The target is immunity protein 35 of a polymorphic toxin system, from Actinocorallia, or possibly one domain of it.

Target sequence: MSRLEYLEDLGRELAGLGVGARVVSGEVPVLRVENPGPPVLDEVVGCEFGPGGALWFFWVGAGVLLAPVGEVGAARERVALVLAMAEGAES

Starting nanobody, numbered sequentially along the chain: QVQLQESGGGLVQAGGSLRLSCAASGSISSFNMLTWYRQAPGKQREWVATMFGLSTPYYASSVEGRFTLSRDNAKNTVYLQMNSLKPEDTAVYYCNLLSSLKLYWGQGTQVTVSS

All structures and binding effects described here are predicted by computation, and none has been measured.

What does p.Ser30Gly/p.Tyr58Trp do to the starting nanobody? Its Ser30, in CDR1, has no lasting contact, while Tyr58, in CDR2, lies against the target's Gly50, Pro51 and Leu65.

The predicted effect is positive, and both mutations are kept. Gly30 makes no steady contact, but Trp58 keeps tyrosine's partners and adds the target's Phe58, so its broader ring may cover this nonpolar patch better. The pose also shifts: the binder's Thr35 reaches the target's Glu48, and its Phe52 trades Glu48, Gly50 and Leu65 for Val60 and Val64.

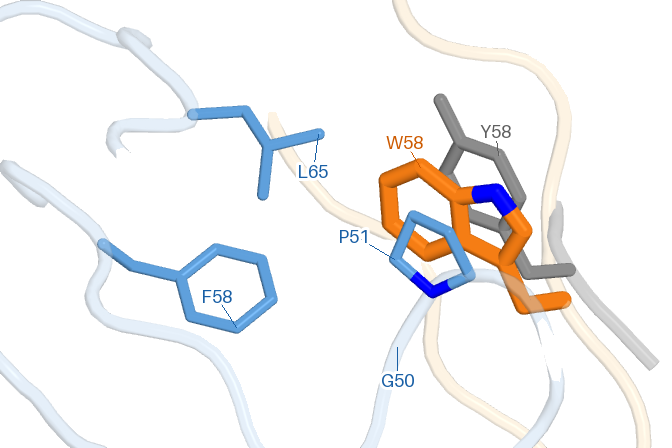
The binder's p.Tyr58Trp beside target Gly50, Pro51, Phe58 and Leu65, with the old side chain gray, the new one orange and target residues blue. Here and below, any dashes link polar atoms that lie close in one sampled model; the text goes by what most predictions agree on, which may be fewer bonds.

How does p.Phe52Trp/p.Leu98Ile fare? The binder's Phe52 (CDR2) rests on the target's Phe58, Val60, Gly63 and Val64, and its Leu98 (CDR3) on Val30 and Val60.

Against the best design so far, the predicted effect is negative. Trp52 adds the target's Trp59, while Ile98 loses Val30. The larger ring may fit less well, or isoleucine may fall short of leucine's reach.

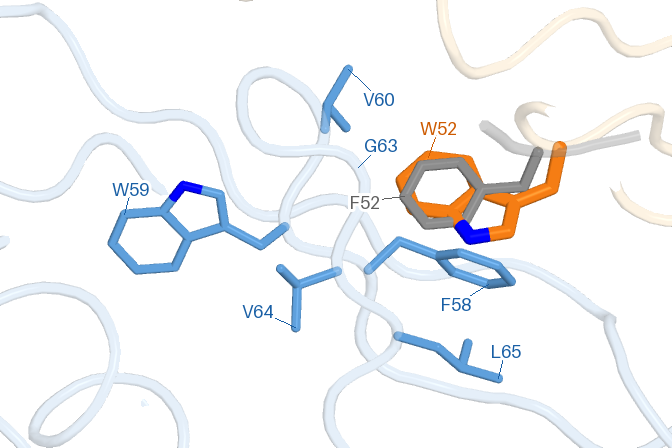
The binder's p.Phe52Trp near target Phe58, Trp59, Val60, Gly63, Val64 and Leu65.

What follows from p.Trp58Ile/p.Leu103Met? The binder's Trp58 covers the target's Gly50, Pro51, Phe58 and Leu65, and Leu103, in CDR3, touches Val28.

This variant has a strongly negative predicted effect and cannot be placed reliably on the target. Isoleucine probably cannot span the surface that a flat ring covers, though methionine may contribute.

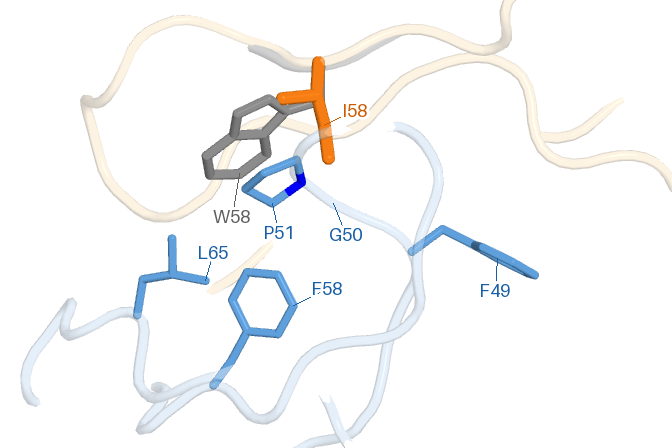
The binder's p.Trp58Ile, laid onto the earlier design's pose, near target Gly50, Pro51, Phe58 and Leu65.

What happens with p.Phe52Gln/p.Trp58Asn? These two CDR2 rings meet the target's Phe58, with Phe52 extending toward Val60 and Val64, and Trp58 toward Pro51 and Leu65.

The effect is predicted to be strongly negative, leaving the binding arrangement uncertain. Polar amides are likely poor substitutes for rings on such a greasy surface.

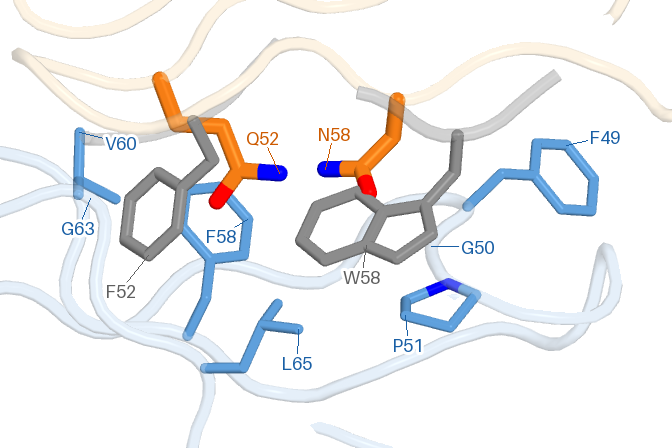
The binder's p.Phe52Gln/p.Trp58Asn near target Pro51, Phe58, Val60 and Leu65.

Where does p.Thr50Ala/p.Phe52Ile lead? The binder's Thr50, in CDR2, hydrogen-bonds to the backbone of the target's Phe49, and its Phe52 lies over Phe58, Val60, Gly63 and Val64.

It leads to a large negative predicted effect, with no dependable model of the complex. Alanine lacks the hydroxyl and isoleucine lacks the flat face, and either loss could matter.

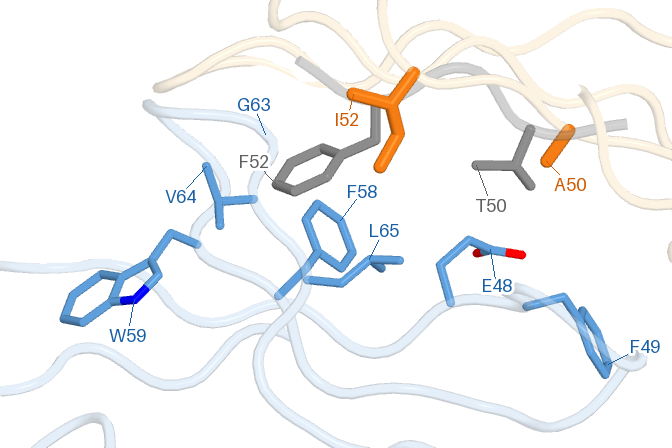
The binder's p.Thr50Ala/p.Phe52Ile near target Glu48, Phe49, Phe58 and Val64.

How about p.Thr50Asp/p.Ser99Thr? The binder's Thr50 bonds to the target's Phe49 backbone, while Ser99, in CDR3, only grazes Val44 and Val60.

Again the predicted effect is strongly negative and the pose is unresolved. Aspartate would bring a negative charge close to the target's Glu48, a plausible cause, although Thr99 is not tested separately.

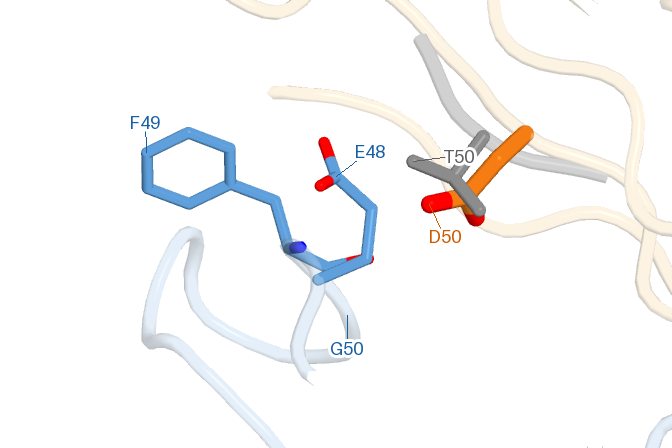
The binder's p.Thr50Asp near target Glu48, Phe49 and Gly50.

What comes of p.Met33Ile/p.Leu101Glu? The binder's Met33, in CDR1, leans on the target's Glu48 and Phe58, and Leu101, in CDR3, now has no steady partner.

A positive effect is predicted, making this the best design so far. Ile33 holds methionine's contacts and adds the target's Val60, so a compact, branched side chain may fill this spot better. Glu101 finds no steady partner, and the contacts do not reveal its share.

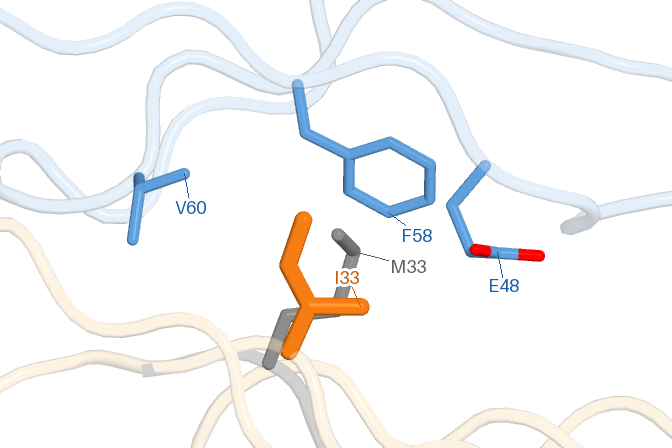
The binder's p.Met33Ile beside target Glu48, Phe58 and Val60.

How does the design respond to p.Ile33Leu/p.Trp58Lys? Its Ile33 sits against the target's Glu48, Phe58 and Val60, and its Trp58 against Gly50, Pro51, Phe58 and Leu65.

The predicted effect is sharply negative, and no trustworthy pose emerges. Leucine's different branching could play a part, but the likelier cause is a flexible, charged lysine on a nonpolar patch. Every replacement of Trp58 has come with this outcome.

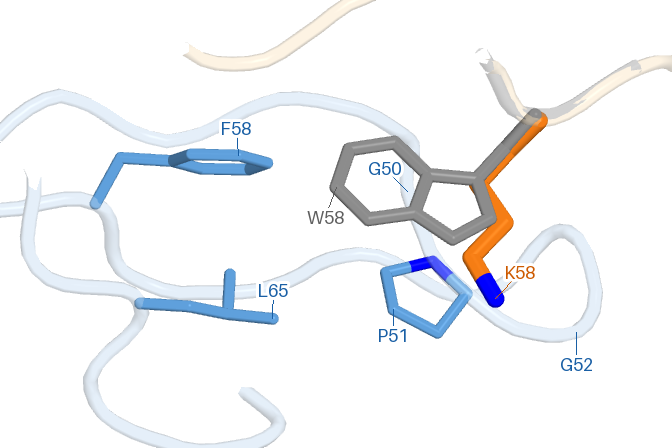
The binder's p.Trp58Lys, laid onto the earlier design's pose, near target Gly50, Pro51, Phe58 and Leu65.

What is the effect of p.Thr35Arg/p.Thr50Tyr? The binder's Thr35, in CDR1, touches the target's Glu48, and its Thr50 bonds to the neighboring Phe49 backbone.

It is predicted to be strongly negative, with the nanobody's placement unclear. Arginine could in principle pair with Glu48, but both new side chains are far larger than threonine and may crowd the target's strand.

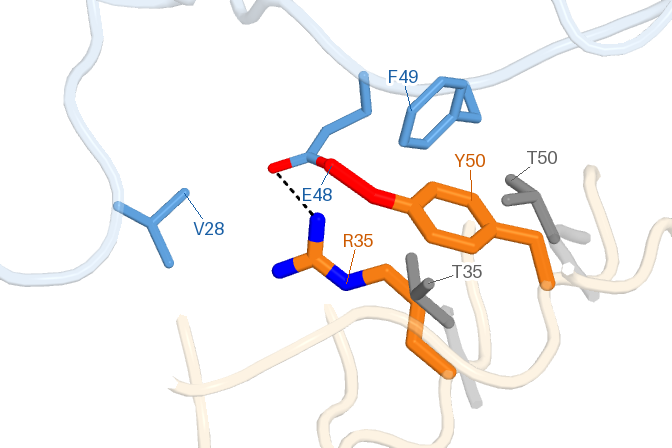
The binder's p.Thr35Arg/p.Thr50Tyr near target Val28, Glu48 and Phe49.

What does p.Phe31Asp/p.Leu98Ile bring? The binder's Phe31, in CDR1, lies along the target's Gly61, Ala62 and Gly63, and its Leu98 meets Val30 and Val60.

It brings a large negative predicted effect and no reliable complex. Ile98 appeared earlier in a milder setback, so aspartate may add a penalty of its own, perhaps because its charge suits neither this stretch nor the acidic target.

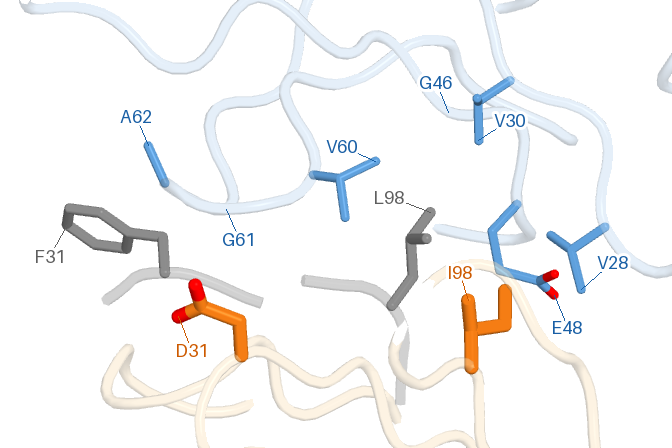
The binder's p.Phe31Asp/p.Leu98Ile near target Val30, Val60, Gly61 and Ala62.

What about p.Phe31Lys/p.Asn32Ser? In CDR1, Phe31 covers the target's Gly61 through Gly63, and Asn32 just brushes Val60.

The predicted effect is about neutral, and the mutations are not kept. Lys31 touches Gly61 and hydrogen-bonds to its backbone, which may offset the lost ring. Ser32 stays marginal, and the binder's Trp105 loses the target's Val28.

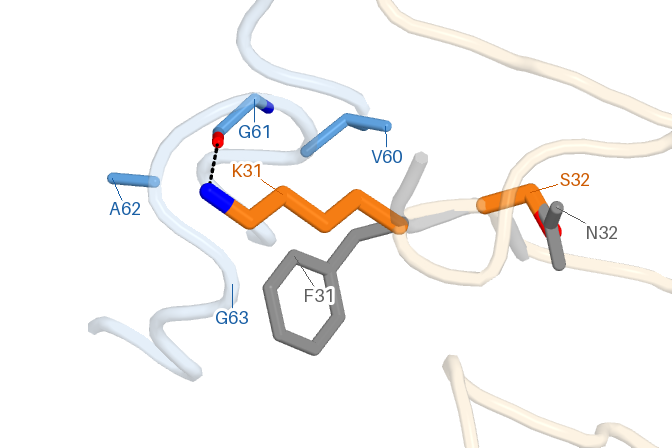
The binder's p.Phe31Lys/p.Asn32Ser beside target Val60, Gly61, Ala62 and Gly63.

How does p.Ser100Gly/p.Leu103Ser turn out? In CDR3, Ser100 lightly touches the target's Arg32, Asp42, Val44, Val60 and Gly61, and Leu103 rests on Val28.

Here the predicted effect is positive, and both mutations carry forward. Gly100 only skims Asp42 and Val44, and Ser103 still reaches Val28. The binder's Glu101 now forms a salt bridge with the target's Arg32, suggesting that the smaller residues let the loop settle differently.

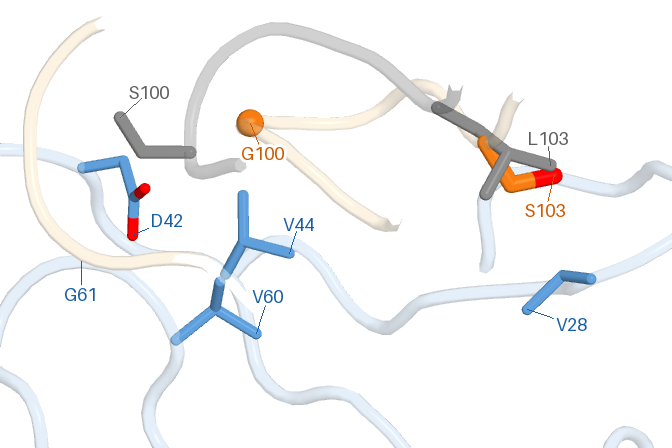
The binder's p.Ser100Gly/p.Leu103Ser near target Val28, Asp42, Val44, Val60 and Gly61.

What results from p.Thr50Gly/p.Phe52Tyr? The binder's Thr50 bonds to the target's Phe49 backbone, and its Phe52 currently contacts Phe58, Gly63 and Val64.

The prediction is a negative effect. Gly50 has no steady contact, and Tyr52 takes over the backbone bond and touches Glu48, leaving phenylalanine's former partners. The binder's Leu98 gains Val28, but its Phe31 loses Gly61 through Gly63. Preserving the bond apparently does not repay the lost nonpolar contact.

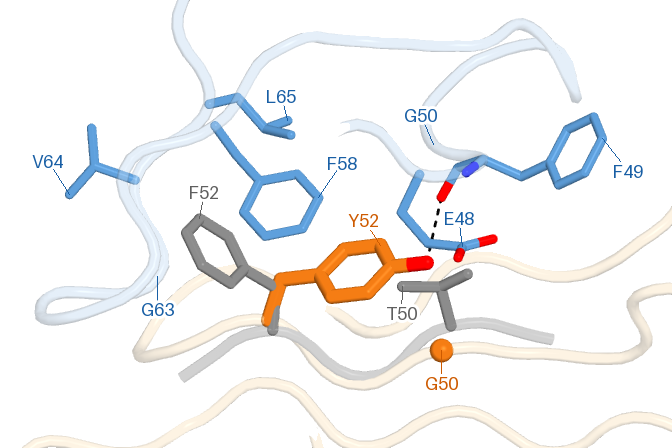
The binder's p.Thr50Gly/p.Phe52Tyr near target Glu48, Phe49, Phe58, Gly63 and Val64.

What does p.Thr50Val/p.Leu98Phe change? The binder's Thr50 supplies the hydrogen bond to the target's Phe49, and its Leu98 sits against Val30 and Val60.

The predicted effect is essentially nil, so the best design so far stands. The nanobody adopts a different pose, with Val50 on the target's Val60 and Phe98 on Phe58 and Leu65. New hydrophobic contacts may compensate for the missing bond, but this says little about valine in the previous pose.

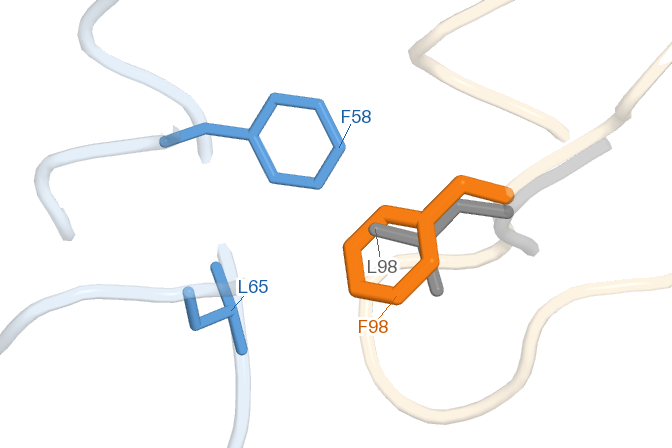
The binder's p.Leu98Phe beside target Phe58 and Leu65, with the old binder laid onto the new pose.

How does p.Phe31Leu/p.Leu98Arg compare? The binder's Phe31 lines the target's Gly61 through Gly63, and its Leu98 touches Val30 and Val60.

Its predicted effect is negative. Leu31 makes no lasting contact. Arg98 forms a salt bridge with the target's Glu48, bonds to the Cys47 backbone and touches Val28, but it leaves its former partners and approaches the target's Arg3. That repulsion and the lost packing may outweigh the gains.

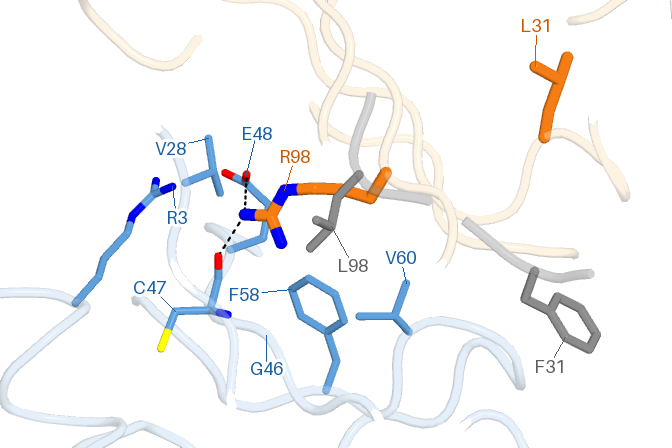
The binder's p.Phe31Leu/p.Leu98Arg near target Arg3, Val28, Cys47 and Glu48.

What happens under p.Phe31Ser/p.Ile33Lys? The binder's Phe31 contacts the target's Gly61 through Gly63, and its Ile33 contacts Glu48, Phe58 and Val60.

Little net effect is predicted, and the variant is set aside. Ser31 has no steady partner, while Lys33 gives up Val60 but keeps its other contacts and forms a salt bridge with Glu48. The binder's Asn32 gains Gly63 and a backbone bond to Gly61, and Thr50 gains Glu48, whereas Thr35 loses Glu48 and Phe52 loses Gly63 and Val64. These exchanges seem to cancel.

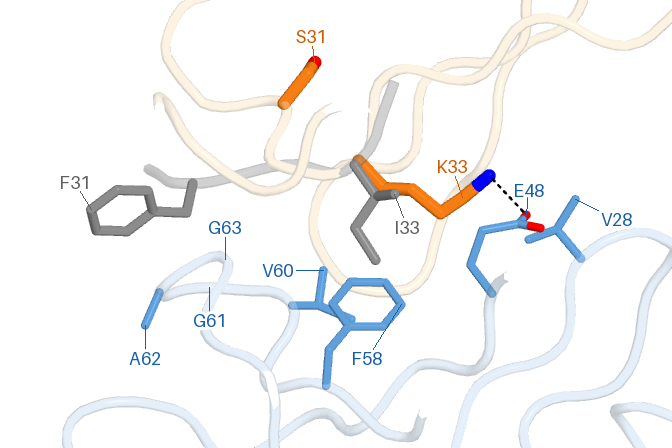
The binder's p.Phe31Ser/p.Ile33Lys near target Glu48, Phe58, Val60 and Gly61.

What does p.Asn32Tyr/p.Gly100Arg do? The binder's Asn32 grazes the target's Val60, and its Gly100 skims Asp42 and Val44.

The predicted effect is positive, and both mutations are retained. Tyr32 still only brushes Val60, but Arg100 forms a salt bridge with the target's Glu43 and lies against Gly61, while the binder's Glu101 loses its bridge to Arg32. A long, positive side chain at this acidic edge is the likelier source of the gain, though it is not tested alone.

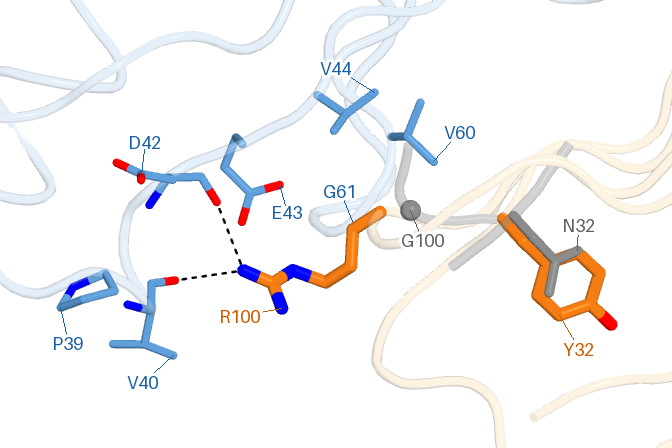
The binder's p.Asn32Tyr/p.Gly100Arg near target Asp42, Glu43, Val60 and Gly61.

This variant is the best overall, with a confidently modelled interface and a large predicted improvement over the start. It carries p.Ser30Gly/p.Asn32Tyr/p.Met33Ile/p.Tyr58Trp/p.Ser100Arg/p.Leu101Glu/p.Leu103Ser.

Final sequence: QVQLQESGGGLVQAGGSLRLSCAASGSISGFYILTWYRQAPGKQREWVATMFGLSTPWYASSVEGRFTLSRDNAKNTVYLQMNSLKPEDTAVYYCNLLSREKSYWGQGTQVTVSS

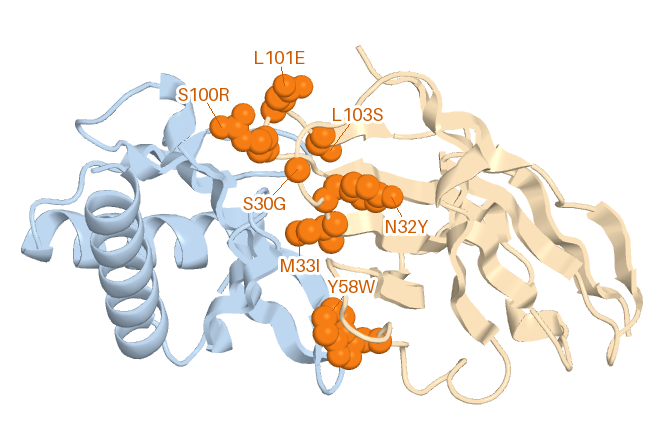
The final complex, with the target pale blue, the binder pale orange and side chains that differ from the start as orange spheres.

What, then, does this target want from a binder? The predictions favor nonpolar cover of the surface around its Phe58, Val60 and Leu65. On the binder, that means tryptophan at 58, phenylalanine at 52, isoleucine at 33 and leucine at 98. Small threonines suit binder positions 35 and 50, against the target's Glu48 and Phe49. Binder Phe31 covers the stretch from Gly61 to Gly63, though lysine or serine there appears in equally ranked variants, and serine suffices at 103.

Around this core, the predictions favor matched polar partners, including binder Arg100 with target Glu43. The unchanged framework contributes too: Tyr37 hydrogen-bonds to the target's Arg3 and Glu48, Arg45 pairs with Glu27, Trp47 rests on Phe49 and Gly53, and Trp105 on Glu27 and Val28.

Because every mutation came paired, the cautions are inferences. The predictions argue against losing the rings at binder positions 52 and 58, adding bulk at 35 and 50, placing aspartate at 31 or 50, and buying a salt bridge at 98 at the price of lost packing and a nearby like charge.